# Antibody variants against an Actinomycetota acyl carrier protein

The target was an acyl carrier protein from Actinomycetota, a member of the family that carries growing acyl chains during fatty acid and polyketide synthesis.

Target sequence: MNRSPTMPVPTNTEVLQAIREELDAIKVPGAQEATEDQTWQDLDVDSLDLVELVKALEDRFGVAIADGRLKAIKTVGDAVALVQELAAEGAVA

The site lay mainly on the target's C-terminal helices and adjoining loops, where charged side chains mixed with small and nonpolar ones. The binder was an antibody Fv.

Starting design: VH: QVQLVQSGAEVKKPGASVKVSCKASGYTFTNHSMHWVRQAPGQGLEWMGYILPVAGRTKYNEKFKGKATMTSDTSASTAYMELSSLRSDDTAVYYCARLRVSEGDAFDYWGQGTTVTVSS VL: DIVMTQSPSTLSASVGDRVTITCKASQSDDLAVAWYQQKPGKAPKLLISDASTLASGVPSRFSGSGSGTEFTLTISSLQPDDFATYFCQQRSDYPYTFGQGTKLEIK

Here is the predicted structure of the unmutated complex.
């Protein structure tokens, strides 16, 4: 969490690929083919899985996702957007 | 100091389009999403959507899909919202608002508002 | 959509009064709620984020509390500058929604 960002905000593709890897690690069927439009229900991801995914994204990208935002993360694309938003704020010059 | 300065008031006829601008200063424009909120006369506030300039990502309230188009010009630190096929019930004040996501999500800075009046 | 319902719609009070405005959400769940102040002809101004965190530069007479479906904004000793319209907002689920507003008027 204390690492200075020295890289650009992660791209859509980079964050999507990270999500696919984390879904694969928790054995979600079709993880490698996940698309931004898919909901967590489409992927059979339950609330515990989502919490674990969010924690993994926090650790990987060095961001903190407030509990109050979890409900707004309904699709894979919502997760991509939130990671990018938080990373952008963390890239403050 | 963070400042959001919006373009001036517009009077339009039904069927026309309008493009409202929101010029940001005092922070790194690409580091925050820019949101648009409307306030019809005598009414409350209604969230319309956002653009995240660093990614070019947009998200719209379903109510405004097809009505509003949000863009940005990073070199000018300016966000835009275009409203198409204007109707009289599009008459409102339109605000841009900067989102702070870390340290408690909130719209921490707002533009002064742009009044759009649609009348025959 | 989460509907945010404020009460009262209009509140008349005197300088020095303690006032409380409530905001009730149509759905319960870990809501992120913010409060804004708006004066006529002006943009809204952030007062409170995350239900209870006071924004920078906001006087300490403003406070927020609540969880679940019910949230409150309290002004401990009303000042002349506080007569305005107040809005709550949830940003926990799309579309983000505001309460209908509470107009605080001088008695």
């Amino acid at each position: 969490m204390n690492r200075s960002p020295t890289m650009p905000v992660p791209t859509n593709t980079e964050v999507l690929q990270a999500i696919r890897e984390e879904l694969d690690a928790i054995k979600v069927p079709g993880a490698q083919e996940a698309t931004e439009d898919q909901t967590w229900q489409d992927l059979d991801v339950d609330s515990l899985d989502l919490v674990e995914l969010v924690k993994a994204l926090e650790d990987r990208f060095g961001v903190a996702i407030a509990d109050g935002r979890l409900k707004a993360i309904k699709t894979v694309g919502d997760a991509v957007a939130l990671v990018q938003e938080l990373a952008a704020e963390g890239a403050v010059a | 100091q963070v400042q959001l300065v919006q373009s001036g008031a517009e009077v339009k006829k039904p069927g026309a389009s309008v493009k409202v601008s929101c010029k940001a200063s005092g922070y790194t424009f690409t580091n925050h999403s820019m949101h648009w909120v409307r306030q019809a006369p005598g009414q409350g506030l209604e969230w319309m959507g956002y653009i995240l300039p660093v990614a070019g990502r947009t998200k719209y309230n379903e109510k405004f899909k097809g009505k509003a188009t949000m863009t940005s010009d990073t070199s000018a630190s300016t966000a835009y919202m275009e409203l198409s096929s204007l109707r009289s019930d599009d008459t409102a004040v339109y605000y841009c608002a900067r989102l702070r996501v870390s340290e408690g999500d909130a719209f921490d800075y707002w533009g002064q508002g742009t009044t759009v009046t649609v009348s025959s | 959509d989460i509907v945010m319902t404020q009460s009262p719609s209009t509140l008349s009070a005197s300088v020095g009064d303690r006032v409380t405005i409530t905001c009730k959400a149509s759905q319960s769940d870990d809501l992120a709620v913010a409060w804004y102040q708006q004066k006529p002809g002006k943009a809204p101004k952030l007062l409170i984020s995350d239900a209870s965190t006071l924004a920078s530069g906001v006087p300490s007479r403003f406070s927020g509390s609540g969880s679940g479906t019910e949230f409150t904004l309290t002004i401990s000793s009303l000042q002349p500058d506080d007569f305005a319209t107040y809005f709550c907002q949830q940003r926990s689920d799309y579309p983000y929604t505001f309460g209908q507003g509470t107009k605080l008027e001088i008695k």

Every structure described here, and every judgment of whether binding rose, fell or held steady, came from computation rather than measurement. Numbering is sequential along each chain. Each trial mutated the incumbent, meaning the best design so far, and was compared with it.

## Heavy-chain loops along the C-terminal helix

Trial 1 made heavy-chain N31Y in CDR-H1, where the asparagine had rested against target A88 and hydrogen-bonded to its backbone. Predicted binding was essentially unchanged, and the starting design remained the incumbent. The tyrosine lay against target V9 and A88 without that hydrogen bond. Heavy-chain R57 also gained a salt bridge to target D78 and lost a hydrogen bond to target N12, so gains and losses may have cancelled.

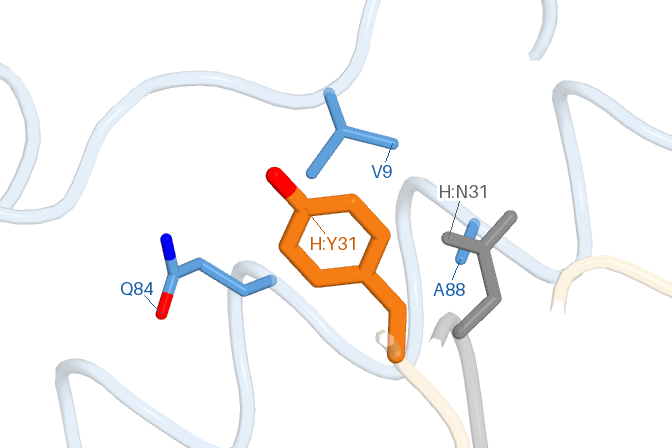
Heavy-chain N31Y near target V9, Q84 and A88, with the old binder laid onto the new pose, the old side chain gray, the new one orange and target residues blue. Dashes in these pictures mark polar contacts in a single prediction; the text follows the consensus of the predictions, so the two can differ.

Trial 2 made heavy-chain L99I in CDR-H3, at a leucine that only grazed target E85 and E89. The variant was expected to bind about as well as the incumbent and was not kept. Isoleucine grazed the same residues, while heavy-chain R57 lost its hydrogen bond to target N12. Exchanging similar nonpolar side chains probably mattered little at so marginal a contact.

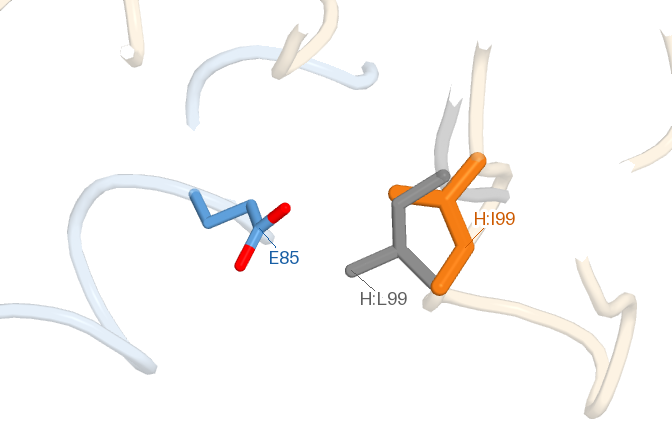
Heavy-chain L99I beside target E85.

## CDR-L3, CDR-H2 and CDR-H3

In trial 3, light-chain Y94N replaced a CDR-L3 tyrosine that leaned on target A72. Predicted binding was reduced, so the tyrosine stayed. The variant could not be placed reliably on the target, leaving its contacts unknown. A short polar side chain may have been unable to cover the alanine as the ring had.

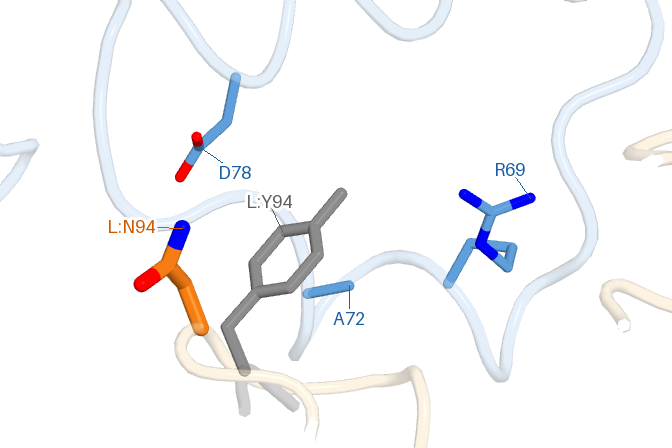
Light-chain Y94N with target R69, A72 and D78.

Trial 4 combined heavy-chain V54I, R100N and S102F. The valine had touched target V9, the arginine had brushed target E89, and the serine had hydrogen-bonded to that glutamate through both backbone and side chain. This variant was expected to be a much weaker binder and was dropped. No dependable model of the complex emerged. Removing a hydroxyl and a positive charge near the glutamate could have hurt, but the effects of the three mutations could not be separated.

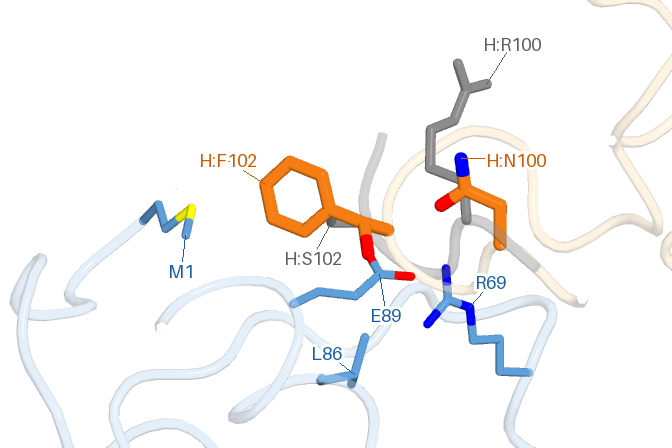
Heavy-chain S102F and R100N with target M1, R69, L86 and E89.

## Around target G68 and R69

Trial 5 made light-chain A32L in CDR-L1, where the alanine sat against target G68. Predicted binding was improved, and the variant became the incumbent. Leucine reached both target G68 and R69, and light-chain D93 gained contact with target K71. Glycine leaves the backbone exposed and arginine has a nonpolar stem, so a larger hydrophobic side chain probably covered this surface more fully.

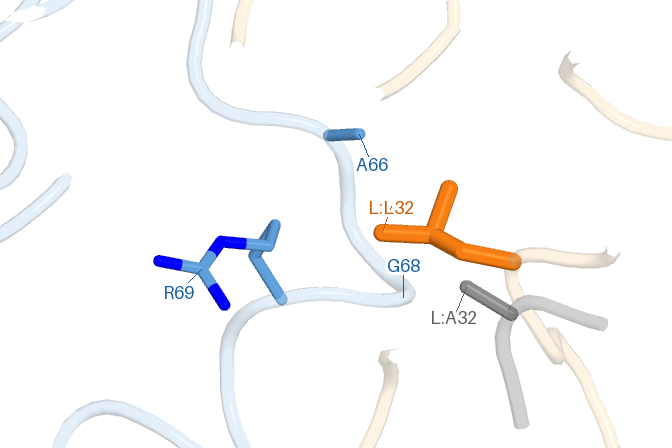
Light-chain A32L with target A66, G68 and R69.

Trial 6 combined heavy-chain V54Q and D105W with light-chain Y94D. In the incumbent, the valine had no consistent target contact, the aspartate lay against target R69 in a salt bridge, and the tyrosine touched target A72. Predicted binding was greatly reduced, and none of the mutations was kept. The variant's position on the target was uncertain. Replacing light-chain Y94 had already been unfavorable in trial 3 and may have contributed, but no single mutation could be blamed.

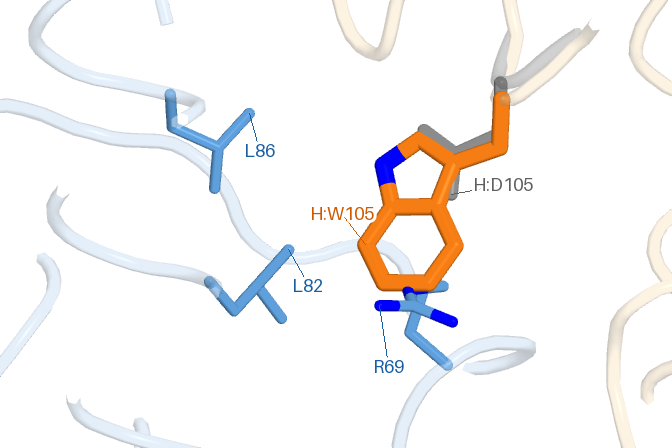
Heavy-chain D105W near target R69, L82 and L86, with the variant laid onto the earlier design's pose.

Trial 7, light-chain L32D, replaced the leucine lying across target G68 and R69. The result was expected to be a weaker binder, and leucine was retained. Aspartate made no lasting contact with the target, despite the nearby arginine. The shorter, charged side chain apparently gave up the packing without gaining a salt bridge.

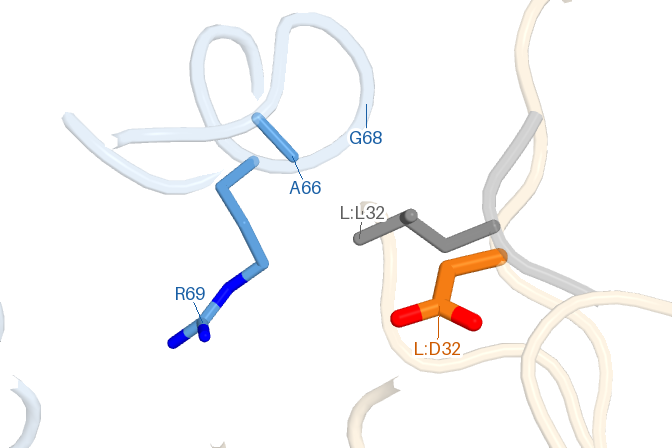
Light-chain L32D with target A66, G68 and R69.

Trial 8 made light-chain Y96D in CDR-L3, at a tyrosine that only skimmed target R69 in the incumbent. Predicted binding stayed about the same, and the incumbent stood. Aspartate had no stable target contact. Longer-range attraction to the arginine may have made up for the missing ring.

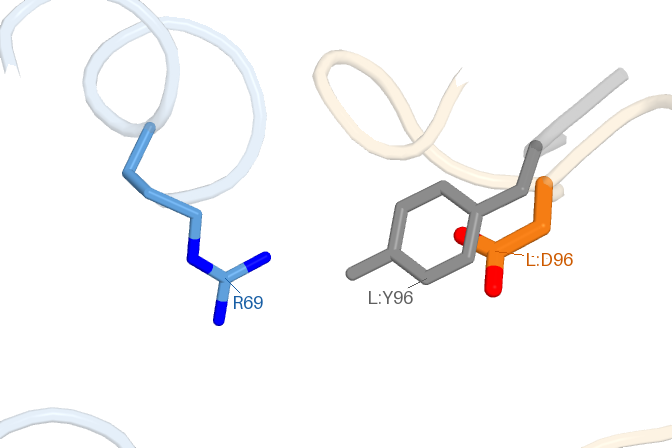
Light-chain Y96D beside target R69.

## Polar contacts of CDR-H1, CDR-H2 and CDR-L3

Trial 9 combined heavy-chain N31E and R57I with light-chain D93F. The asparagine had touched target A88 and the arginine target A81, while the aspartate lay against target K71 and formed a salt bridge with target K74. Predicted binding was sharply reduced, and the set was discarded. No trustworthy pose was obtained. Removing an acid beside the lysines or adding one near the helix's acidic end could each have been costly, although the trial isolated none of the mutations.

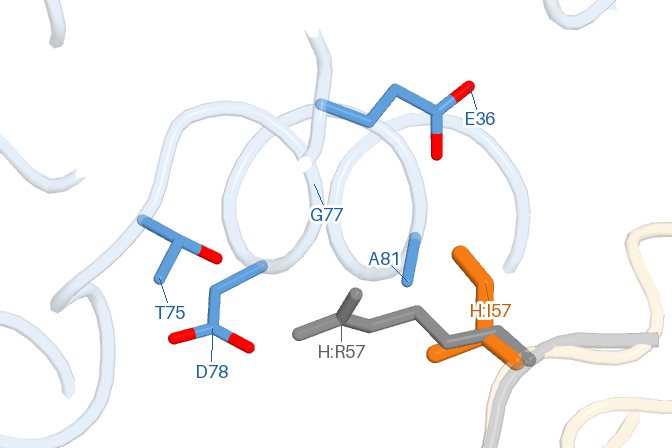
Heavy-chain R57I near target E36, T75, G77, D78 and A81, with the variant laid onto the earlier design's pose.

## The light-chain face opposite target R69

Trial 10 made light-chain L32H, again at the leucine contacting target G68 and R69. Predicted binding was reduced, and the incumbent was kept. Histidine only brushed target G68, and light-chain S92 lost its hydrogen bond to that glycine's backbone. Together with the alanine and aspartate results, this suggested that the position needed both reach and an aliphatic surface, which a flat polar ring did not supply.

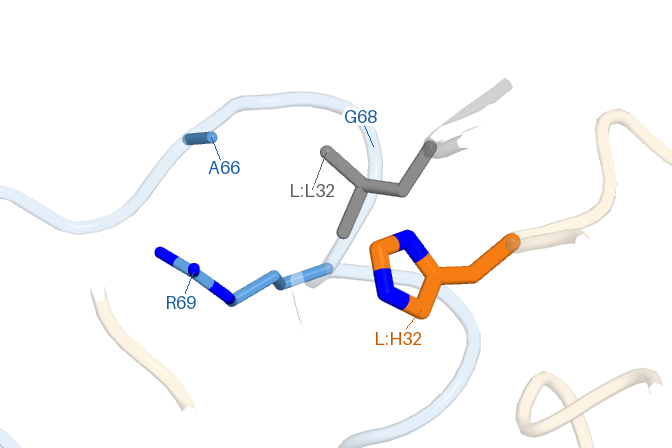
Light-chain L32H with target A66, G68 and R69.

In trial 11, light-chain Y96R replaced the tyrosine at the fringe of target R69. This variant was expected to be a far weaker binder and was set aside. The new arginine brought its positive charge close to target R69. Light-chain R91 was no longer close to that same charge, and light-chain D93 lost contact with target K71. Repulsion from the introduced arginine was the likeliest cause, especially as an acid had been tolerated here.

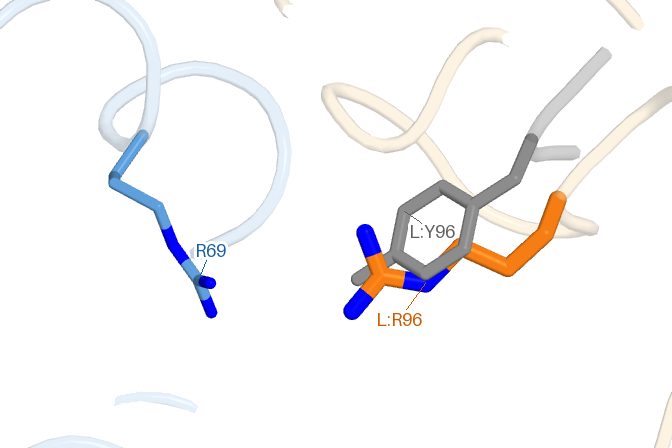
Light-chain Y96R beside target R69.

Trial 12 made light-chain Y96Q at the same tyrosine, with its faint contact to target R69. Predicted binding was reduced, so tyrosine stayed. Glutamine found no consistent partner, although heavy-chain R57 gained a hydrogen bond to the backbone of target G77. One reading fitted all three substitutions: losing the ring carried a cost, which a negative charge offset, a neutral amide left in place and a positive charge worsened.

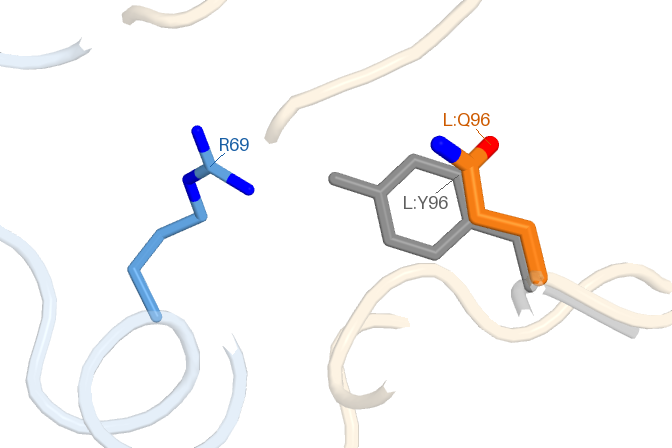
Light-chain Y96Q beside target R69.

## Around target E85, L86 and E89

Trial 13 made heavy-chain S102Y in CDR-H3, where serine hydrogen-bonded to target E89 through backbone and side chain. The variant was expected to be a stronger binder and became the incumbent, with light-chain A32L carried along. Tyrosine kept the backbone bond and packed against the glutamate in place of the side-chain bond. The close approach of light-chain R91 to the like-charged target R69 also disappeared. Broader packing, perhaps helped by less repulsion, seemed to outweigh the lost hydrogen bond.

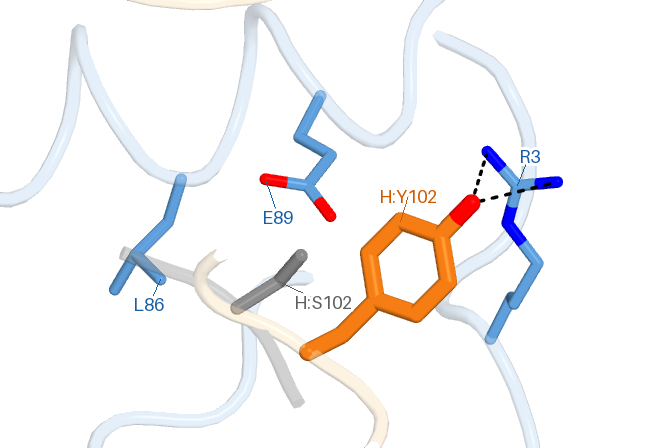
Heavy-chain S102Y with target R3, L86 and E89.

Trial 14, heavy-chain S33N, changed a CDR-H1 serine that scarcely reached target E85. Predicted binding was reduced, and serine was retained. Asparagine pressed against that glutamate and hydrogen-bonded to it, and heavy-chain D105 gained packing with target R69. Heavy-chain N31 exchanged a bond to the backbone of target E89 for one to that of target A88. However, heavy-chain K59 lost its salt bridge to target D78, and light-chain L32 lost contact with target G68. The larger side chain may have shifted the interface, gaining a local bond at the expense of distant contacts.

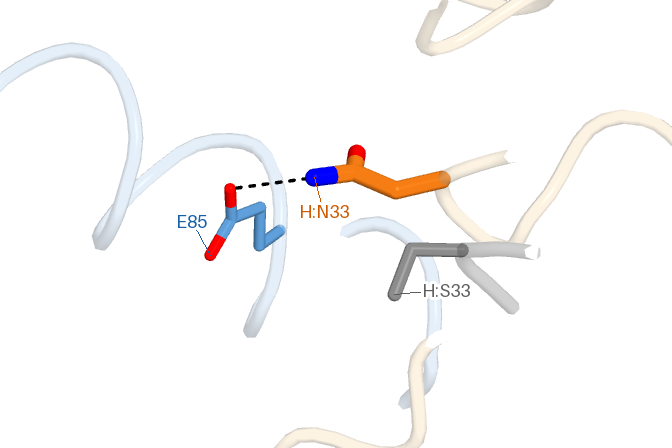
Heavy-chain S33N beside target E85.

Trial 15 combined heavy-chain V54A and D105Y with light-chain R91S. The valine had touched target V9, the aspartate had formed a salt bridge with target R69, and the light-chain arginine had grazed that same residue. Predicted binding was improved, and all three mutations entered the incumbent.

Alanine still touched target V9. Tyrosine lay against target R69 and E85 and hydrogen-bonded to the latter, while the serine's backbone hydrogen-bonded to target R69. Heavy-chain A55 gained contact with target Q84, and light-chain Y94 gained a hydrogen bond to target R69. Light-chain S92 now touched target K71 but lost its backbone bond to target A72. A ring spanning both target side chains, along with less positive charge near the target arginine, plausibly repaid the lost salt bridge, though no mutation could be credited alone.

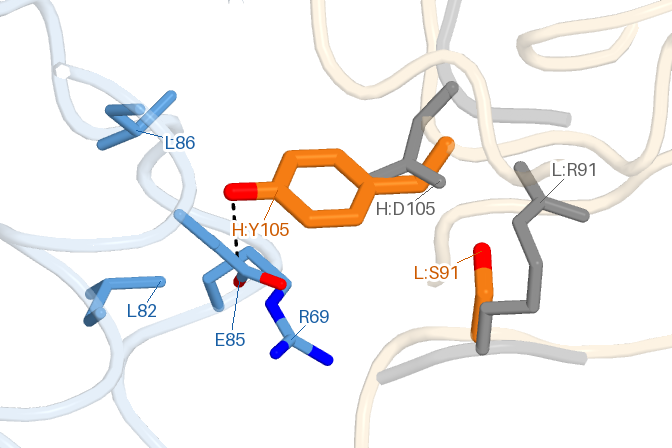
Heavy-chain D105Y and light-chain R91S with target R69, L82, E85 and L86.

Trial 16 made heavy-chain V101T. The valine had nestled against target E85, L86 and E89, with a backbone hydrogen bond to the last. Predicted binding was effectively unchanged, and valine stayed. The similarly shaped threonine preserved these contacts and added a side-chain hydrogen bond to target E89. The cost of taking a hydroxyl out of water may have balanced that gain.

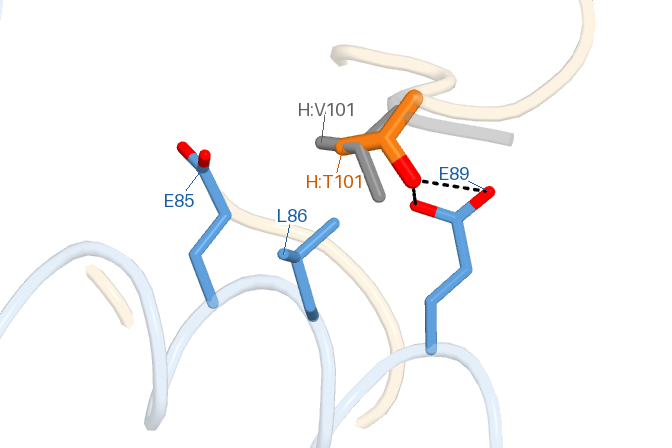
Heavy-chain V101T with target E85, L86 and E89.

## The whole interface

The best design came from trial 15 and carried heavy-chain V54A, S102Y and D105Y with light-chain A32L and R91S. It was expected to be a much stronger binder than the starting design, and its interface was modelled with confidence.

Best design: VH: QVQLVQSGAEVKKPGASVKVSCKASGYTFTNHSMHWVRQAPGQGLEWMGYILPAAGRTKYNEKFKGKATMTSDTSASTAYMELSSLRSDDTAVYYCARLRVYEGYAFDYWGQGTTVTVSS VL: DIVMTQSPSTLSASVGDRVTITCKASQSDDLLVAWYQQKPGKAPKLLISDASTLASGVPSRFSGSGSGTEFTLTISSLQPDDFATYFCQQSSDYPYTFGQGTKLEIK

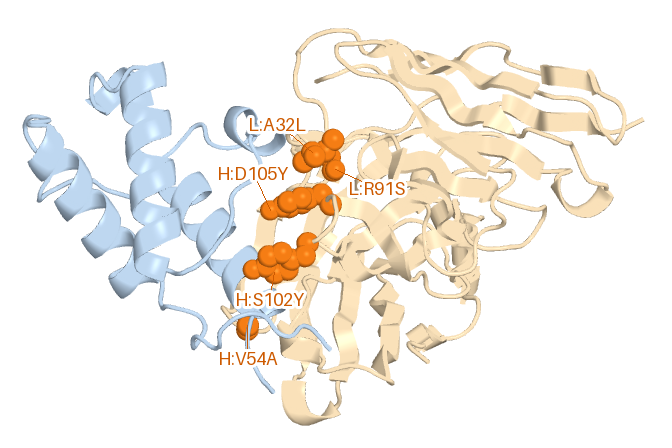
The whole final complex, with the target pale blue, the binder pale orange and side chains that differ from the start shown as orange spheres.

Along the target's acidic helix, the predictions favored packing combined with hydrogen bonds. Heavy-chain position 101 accepted valine or threonine against target E85, L86 and E89, and tyrosine was preferred to serine at heavy-chain 102. Heavy-chain Y105 spanned target R69 and E85, although it was favored only as part of a set with small residues at heavy-chain 54 and light-chain 91. Around target G68, R69 and A72, the predictions favored an aliphatic leucine at light-chain 32 and tyrosines at light-chain 94 and 96, with aspartate tolerated at 96.

Complementary charges completed the modelled interface: heavy-chain R57 with target E36, heavy-chain K59 with target D78, and light-chain D93 with target K74. None was mutated alone, so their individual worth remained uncertain. The predictions argued against aspartate or histidine at light-chain 32, asparagine at light-chain 94 or heavy-chain 33, and glutamine at light-chain 96. Among single mutations, they argued most strongly against a positive charge at light-chain 96, facing target R69.